The target is the bacterial ribonuclease VapC, the toxin of a toxin-antitoxin pair. Its site combines helical surfaces, both hydrophobic and charged, with short strands and their adjoining loops.

Target sequence: MKYMDASALVPLIVAEPGSRLAQAWLLEDDHVVTWAWTRTEITSAIERRAREGALTRRQRRTVLDRLRSFAAGWDEVIDVLSVRARANAVLARHPLRAADAGQLGAALLVNEQLSDPLVFLCLDQRLSDAAEREGLGVADTGD

Starting minibinder, 65 residues: MTEDEEYNAKFGPFIKRKGNNKFPREVIEFEQELRRLKEAGLITQEEFEILLARFIKEQHKKYFN

Here is the predicted structure of the unmutated complex.
């Protein structure tokens, strides 16, 4: 079981430089946990590309169907108030955006129920460093 | 106690399980096979996109009750 941040999931849905790494992560262990809001972050990324003309109408439909397929396969943290409490604490300790703090808060809520550190996967080095300082496992993503 | 029962006892209050983690793996594996065929010149980019979209829709039907 591993936690995948929005930055780790977007490359599975939309072709981009991180796609190979994200596919390797999922194929290594396909028990993915993420936050319920992650789907909204990914939808935002898709719709932005479509508005900018980077996706045709057919490509947009395919990518949205692909998102629905992938979201049907991952587990979602849904306790918004417990996530918020942890996100606020994380923001006091780390210079993060609110969305990144939410991802980290969701992962920390899951990690509290585990004996070994939960692996937190993302493509953002600042967020990965914060996750490691909070006691989560991380992958070496390189910059 | 089974692994499913242990998972639900620990996480059920705050995690919604989706019930079938095979969707993402099956889509990725099929995409990688189609990409190999395209690189070998056996299918076009348009055929790649059509076949992948069809597979995703078919898998949705199989896994949604």
């Amino acid at each position: 079981m591993k936690y995948m941040d929005a930055s780790a999931l977007v490359p599975l849905i939309v072709a981009e430089p991180g796609s190979r790494l994200a596919q390797a992560w999922l194929l290594e262990d396909d028990h993915v946990v993420t936050w319920a809001w992650t789907r909204t972050e990914i939808t935002s990324a898709i719709e932005r590309r479509a508005r900018e003309g980077a996706l045709t109408r057919r490509q947009r439909r395919t990518v949205l169907d692909r998102l629905r397929s992938f979201a049907a396969g991952w587990d979602e943290v849904i306790d918004v108030l417990s996530v918020r409490a942890r996100a606020n604490a994380v923001l006091a300790r780390h210079p993060l955006r609110a969305a990144d703090a939410g991802q980290l808060g969701a992962a920390l809520l899951v990690n509290e129920q585990l004996s070994d550190p939960l692996v937190f996967l993302c493509l953002d080095q600042r967020l990965s460093d914060a996750a490691e300082r909070e006691g989560l496992g991380v992958a070496d993503t390189g910059d | 106690m089974t692994e499913d029962e242990e998972y639900n006892a620990k996480f059920g209050p705050f995690i919604k399980r989706k019930g079938n983690n095979k969707f993402p793996r099956e889509v990725i594996e099929f995409e990688q096979e189609l990409r190999r065929l395209k690189e070998a010149g056996l299918i076009t980019q348009e055929e790649f996109e059509i076949l992948l979209a069809r597979f995703i829709k078919e898998q949705h039907k199989k896994y949604f009750n």

Every verdict on binding here comes from a prediction, and the structures too are computed rather than measured. Each variant is made from the best design so far, called the reference, and compared with it. Substitutions are always in the binder.

## Variant 1

How does predicted affinity change with R17S+N21V+E31T?

It falls sharply. In the reference, the binder's loop residue Arg17 rests against target Asp75. In binder helix 2, Asn21 only brushes the surface, while Glu31 forms a salt bridge with target Arg66. The variant cannot be placed reliably, and although losing the charged side chains may matter, no substitution can be singled out.

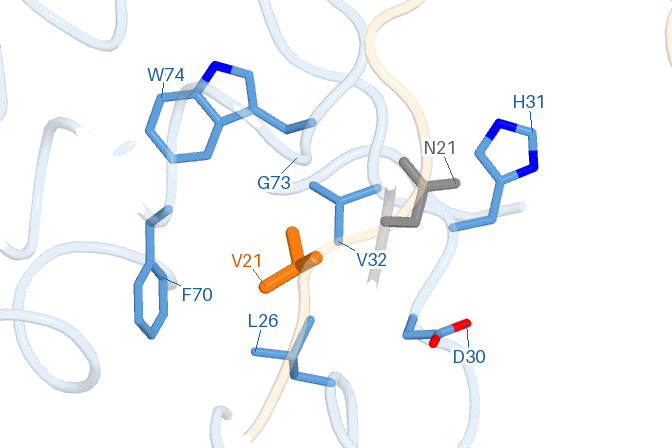
N21V is shown with the old side chain gray, the new one orange, and target residues including Asp30, His31 and Gly73 blue. The close-ups each come from a single predicted structure, whose polar contacts are dashed; the text follows the consensus of the predictions, so the two can differ.

## Variant 2

How would binding shift if the binder took on I28Y+L52I+I56M?

It would likely weaken greatly. Binder Ile28 lies against target Gln23, Leu26, Leu27 and Phe70. From binder helix 3, Ile56 meets target Asp65 and Arg66, and Leu52 grazes the latter. No dependable complex emerges. Tyrosine may be too bulky for the mostly hydrophobic patch, though it is not tested alone.

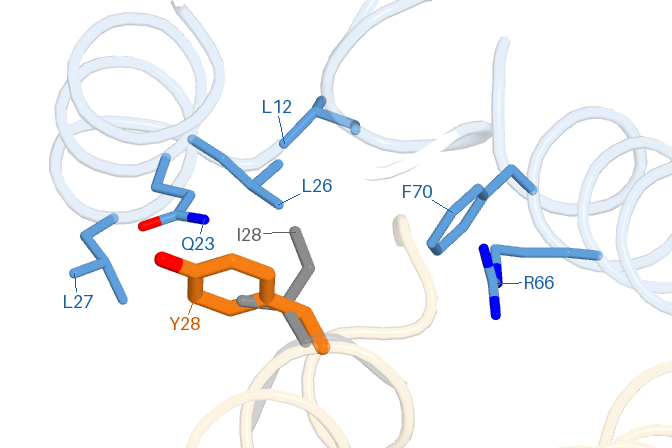
I28Y appears with target Gln23, Leu26, Leu27 and Phe70.

## Variant 3

What is the expected affinity change for Y7E+P24G+R25F?

None to speak of, so the reference stays. Binder Tyr7 touches target Met1 and His31 and hydrogen-bonds to Asp75, whereas glutamate hardly reaches His31. Binder Gly24 gives up most of proline's packing. Phe25 loses arginine's salt bridge to target Asp30 and hydrogen bond to the Leu27 backbone, but lies against Leu26, Leu27 and Asp30. New packing here and elsewhere may offset the losses.

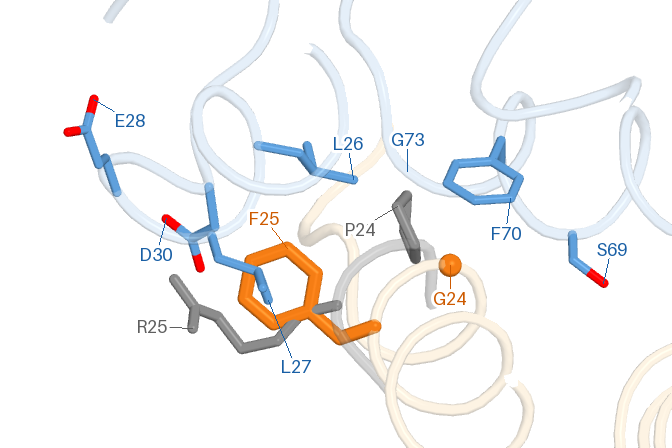
R25F and P24G appear with target Leu26, Leu27, Asp30 and Phe70.

## Variant 4

What happens to predicted affinity with R25Q?

It drops steeply, leaving no trustworthy binding mode. Glutamine cannot keep binder Arg25's salt bridge to target Asp30. Yet phenylalanine also lacks the charge and is tolerated in variant 3, alongside other substitutions. The position may need either the ion pair or substantial packing around target Leu27.

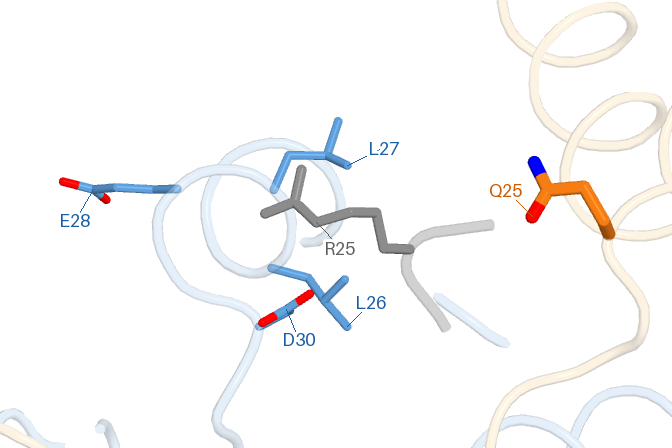
R25Q is laid onto the reference pose beside target Leu26, Leu27, Glu28 and Asp30.

## Variant 5

How would binding respond to H60Y?

It would probably become much weaker. Binder His60, in helix 3, leans on target Arg68, and with tyrosine the binder finds no convincing placement. The longer ring may not fit against this target helix.

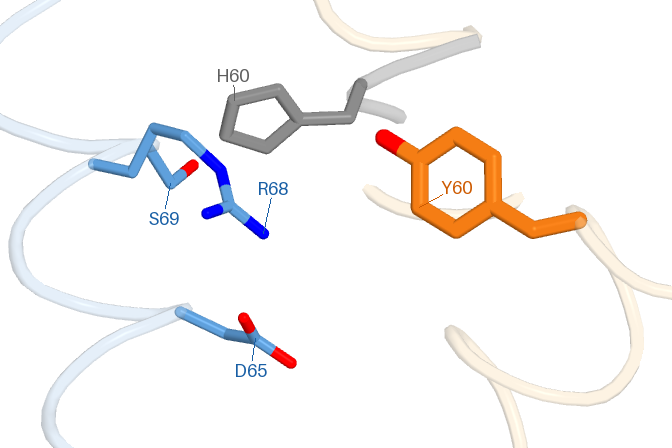
H60Y is laid onto the reference pose near target Asp65, Arg68 and Ser69.

## Variant 6

What affinity change is expected from I15V+K16R+K18G?

An increase, and this becomes the reference. In the binder's loop, Val15 keeps isoleucine's contacts with target Asp75 and Val77. Arg16 retains the backbone pairing with target Glu76 and takes over the salt bridge to it from binder Lys18.

Glycine at 18 removes a positive charge near target Arg39 and forms a backbone hydrogen bond with target Trp74, while binder Gly19 gains one with target Ala72. Longer backbone pairing and less repulsion plausibly explain the gain, which belongs to the three substitutions together.

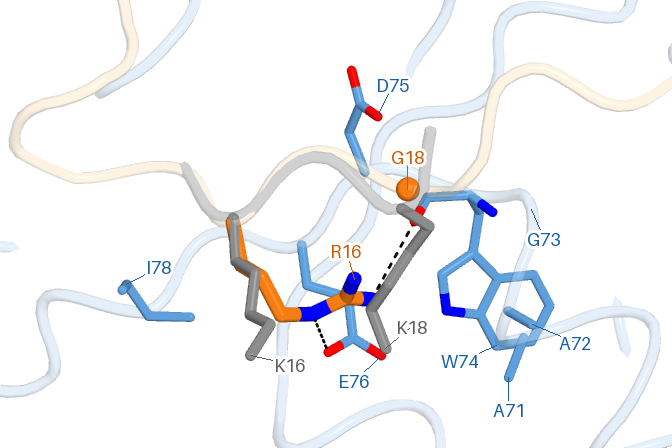
K18G and K16R appear with target Ala72, Trp74, Asp75 and Glu76.

## Variant 7

How does P24V affect predicted affinity?

It holds steady, and the substitution is not kept. Binder Pro24, early in helix 2, touches target Phe70, and valine reaches Leu26 as well. That added hydrophobic contact may be balanced by losses elsewhere, including binder Lys22's salt bridge to target Asp30.

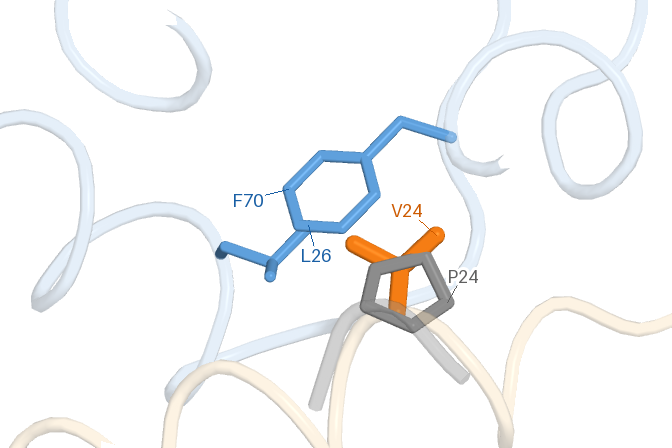
P24V appears with target Leu26 and Phe70.

## Variant 8

How would binding shift with R17I+E39M?

It would likely weaken severely. Binder Arg17 lies against target Asp75, and binder Glu39 pairs with target Arg20. Both become hydrophobic, and no reliable complex is predicted. Lost charge complementarity at either position could be responsible.

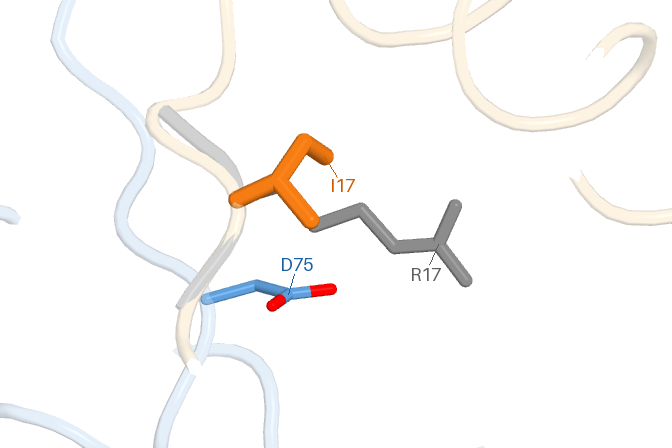
R17I appears with target Asp75.

## Variant 9

What is the expected affinity change for H60Y on the present reference?

A large decrease, again without a credible pose. Here binder His60 hydrogen-bonds to target Ser69. The same result in two backgrounds suggests that a compact polar ring suits this spot better than tyrosine does.

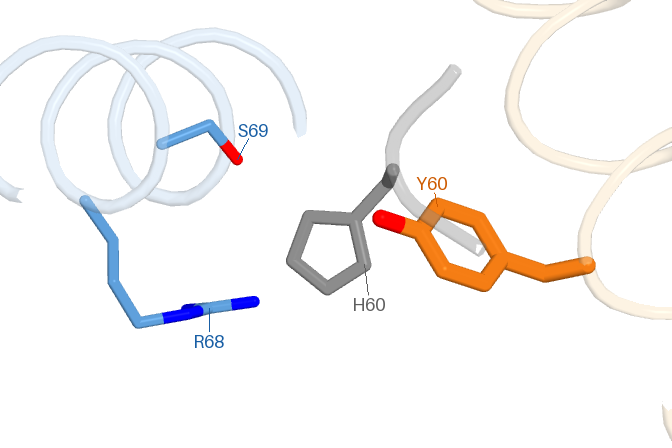
H60Y is laid onto the reference pose beside target Arg68 and Ser69.

## Variant 10

What change in predicted affinity results from G18N+R35W?

Predicted affinity falls. Binder Asn18 hydrogen-bonds to the backbone of target Ala71 and Trp74, but glycine's backbone-to-backbone bond with Trp74 disappears, as does the one between binder Gly19 and target Ala72. Binder Arg35 only skims target Ala15, whereas tryptophan lies on Glu16 and Pro17. Disturbed loop pairing may outweigh that added packing.

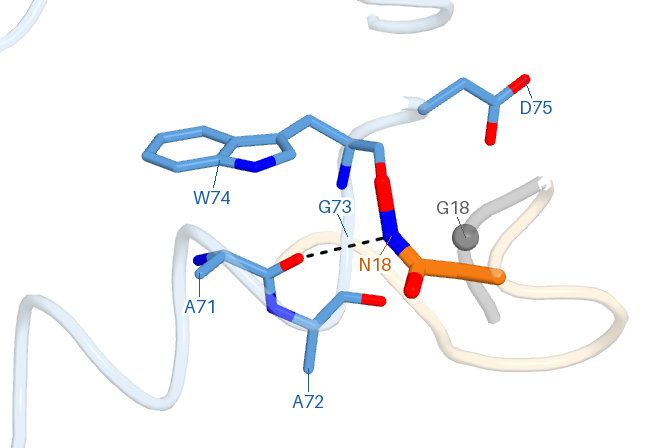
G18N appears with target Ala71, Ala72, Trp74 and Asp75.

## Variant 11

How would binding shift if the binder took on F23H?

It would probably not shift, and the reference stands. Binder Phe23, in helix 2, contacts target Ser69 and Phe70, while histidine scarcely reaches Ser69. This packing seems to contribute little.

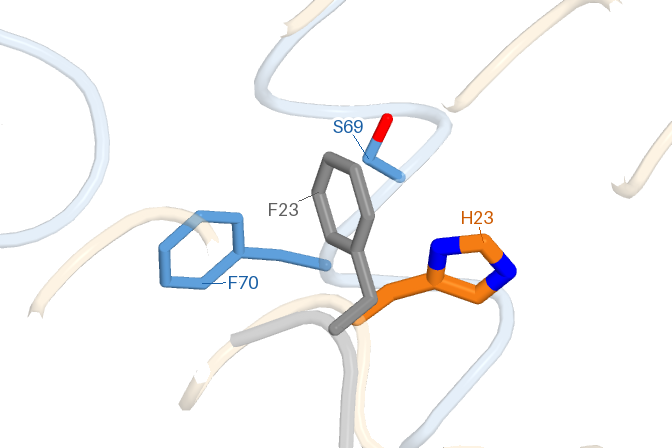
F23H appears with target Ser69 and Phe70.

## Variant 12

What affinity change is expected for Y7Q+G19W+I28Y?

A large decrease, with no dependable placement. The substitutions alter binder Tyr7, hydrogen-bonded to target Asp75; Gly19, paired with the backbone of target Ala72; and Ile28, seated by target Leu26 and Leu27. Variant 3 tolerates losing Tyr7, so suspicion falls more on tryptophan restricting the loop or tyrosine crowding position 28.

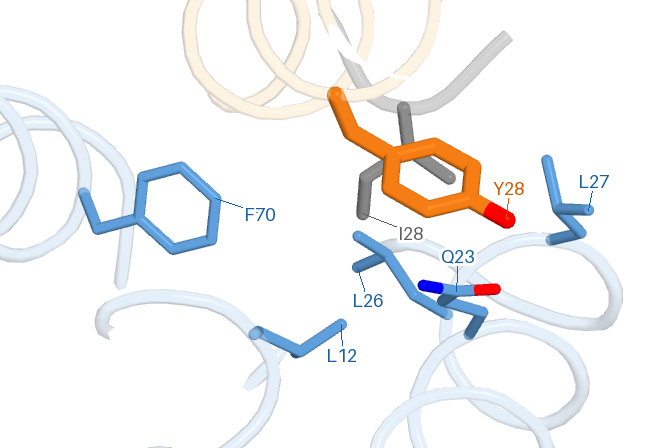
I28Y appears with target Leu12, Gln23, Leu26, Leu27 and Phe70.

## Variant 13

How does predicted affinity respond to K10S+R16L?

It falls sharply, and the bound arrangement becomes uncertain. Binder Lys10 only brushes target Gln113, whereas Arg16 holds target Glu76 through both backbone and side chain and touches Ile78. Leucine cannot make the salt bridge, which is the likelier cause, though not an isolated one.

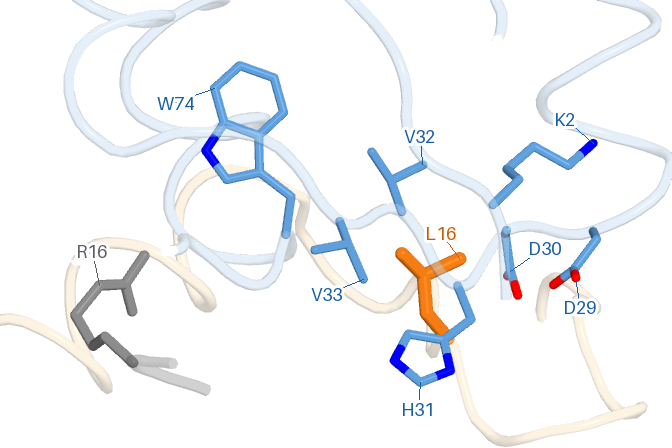
R16L is laid onto the reference pose, with target Asp30, His31, Val32 and Trp74 among the residues drawn.

## Variant 14

What would F14M+R17V do to binding?

It would probably weaken it greatly. Binder Phe14 pairs with the backbone of target Ile78 and nestles against Asp79, Leu109, Val110 and Gln113, while binder Arg17 meets target Asp75. The variant has no reliable pose. Flexible methionine may replace the ring poorly, and valine removes a positive charge beside an acidic residue.

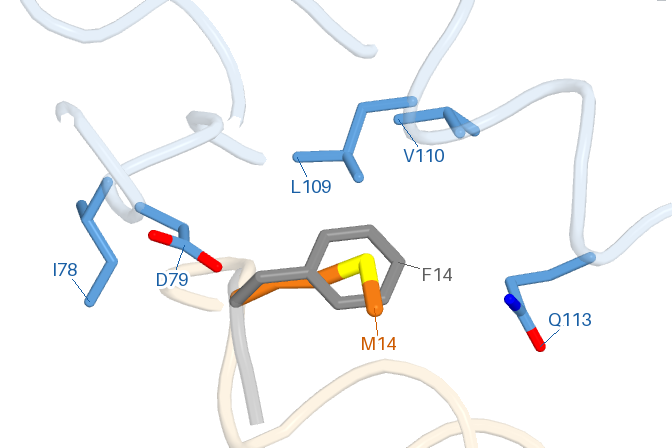
F14M appears with target Ile78, Asp79, Leu109, Val110 and Gln113.

## Variant 15

What is the expected affinity change for N20G+P24F?

An increase, and both substitutions are carried forward. Where binder Pro24 touches only target Phe70, phenylalanine spans Leu26, Phe70, Gly73 and Trp74. Binder Gly20 lightly approaches target Ala72 and Gly73, where asparagine has no lasting contact. The large ring plausibly fills a hydrophobic hollow that valine cannot, although glycine may also help by letting the loop turn closer.

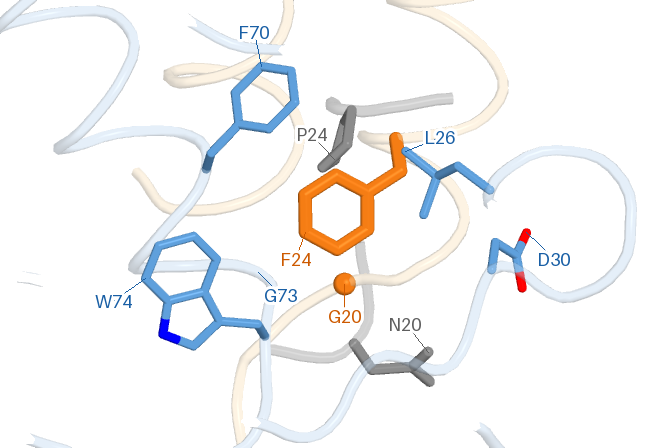
P24F and N20G appear with target Leu26, Phe70, Gly73 and Trp74.

## Variant 16

What change in predicted affinity follows K61E?

Predicted affinity rises, making this the reference. Neither lysine nor glutamate at this helix 3 position keeps contact with the target, so direct contacts do not explain the result. Binder Gly20 does gain a backbone hydrogen bond with target Gly73, perhaps an indirect effect of the charge reversal.

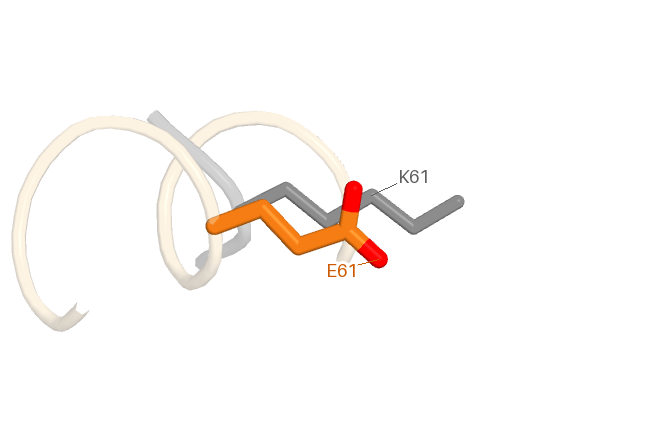
K61E appears with no target residue close enough to draw.

## Variant 17

How would binding shift with L52M+F64T?

It would likely weaken a great deal. Binder Leu52 rests on target Arg66, which methionine hardly reaches. Binder Phe64 covers target Ala72 and Gly73, while threonine makes no lasting contact. Helix 3 thus loses packing in two places, and either loss could matter.

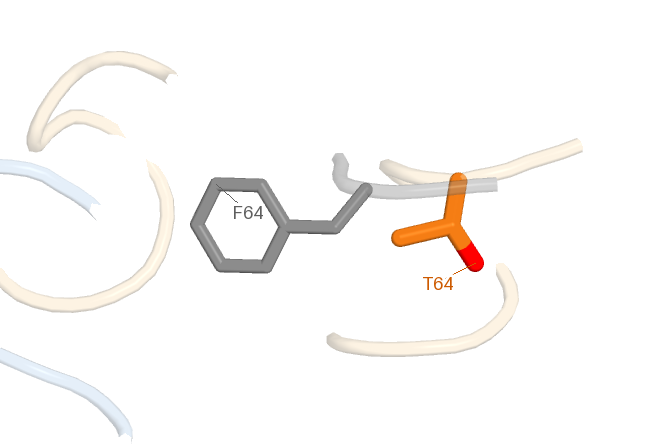
F64T appears with the old binder laid onto the new pose and no target residue near enough to draw.

## Variant 18

What affinity change is expected from E31R+I50D+I56A?

A large decrease. Binder Glu31 hydrogen-bonds to target Gln23 in this reference, and arginine instead lies against Ala15. Binder Ala56 loses isoleucine's contact with target Arg66. Position 50 contacts the target in neither form, though aspartate could destabilize helix 3. Binder Phe24 also loses target Val32 and Gly73 while gaining Leu12, suggesting a wider rearrangement.

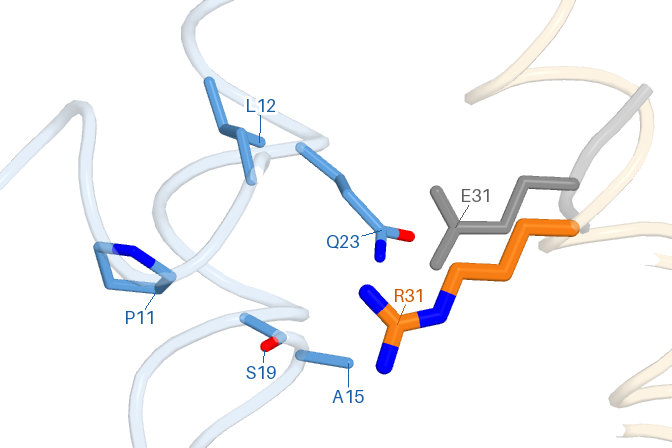
E31R appears with target Leu12, Ala15, Ser19 and Gln23.

## Variant 19

How does predicted affinity change with F24E?

It falls. Binder Phe24 contacts target Leu26, Val32, Phe70, Gly73 and Trp74. Glutamate keeps Leu26 and Phe70 and adds a salt bridge to target Arg66, but loses the rest. This lone substitution suggests that broad aromatic packing is worth more here than an ion pair.

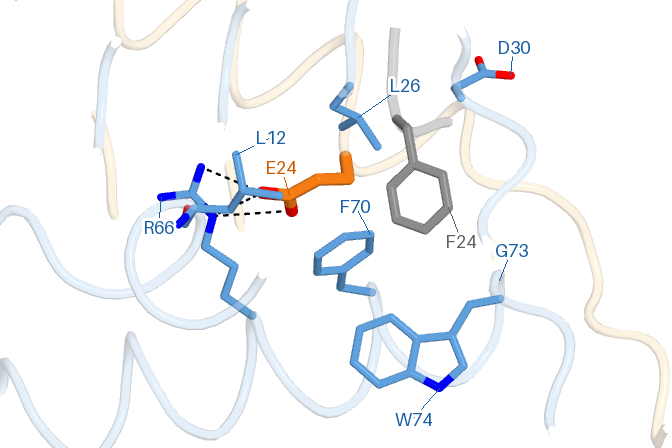
F24E appears with target Leu26, Arg66, Phe70 and Trp74.

## The resulting design

The best design is variant 16, which carries I15V+K16R+K18G+N20G+P24F+K61E. It is predicted to bind far better than the start, with a confidently modelled interface.

Final sequence: MTEDEEYNAKFGPFVRRGGGNKFFREVIEFEQELRRLKEAGLITQEEFEILLARFIKEQHEKYFN

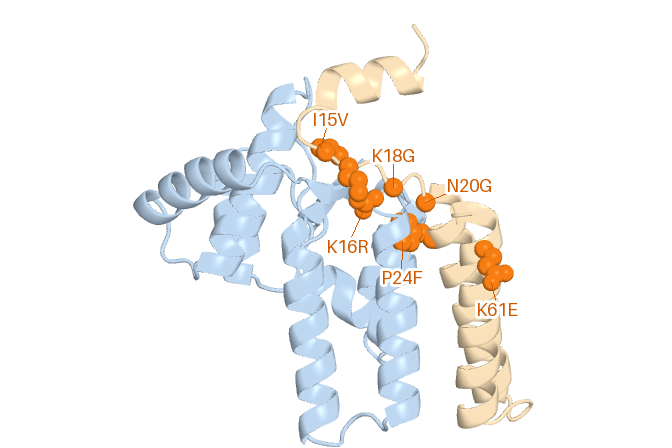
The whole complex shows the target in pale blue and the binder in pale orange, with side chains that differ from the start as orange spheres.

## What this target wants

The predictions favor a binder loop that pairs its backbone with the target from Gly73 to Ile78. Glycines at binder positions 18 and 20 appear to suit that close approach, with Arg16 supplying a salt bridge to target Glu76. Nearby, binder Phe11 and Phe14 cover the surface around target Val110, though neither is tested alone.

On helix 2, they favor phenylalanine at 24, facing target Leu26, Val32, Phe70 and Trp74, along with aliphatic Ile28 and an Arg25 that reaches target Asp30. On helix 3, they favor His60 beside target Ser69, hydrophobic side chains at 52, 56 and 64, and Glu61, whose benefit seems indirect. Binder positions 7 and 23 look more forgiving.

The clearest substitutions to avoid are R25Q, H60Y and F24E, each of which lowers predicted affinity by itself. Replacing Arg16, Arg17 or Glu31, enlarging Gly18 or Gly19, and putting tyrosine at 28 also look unfavorable, but that evidence comes only from combined substitutions.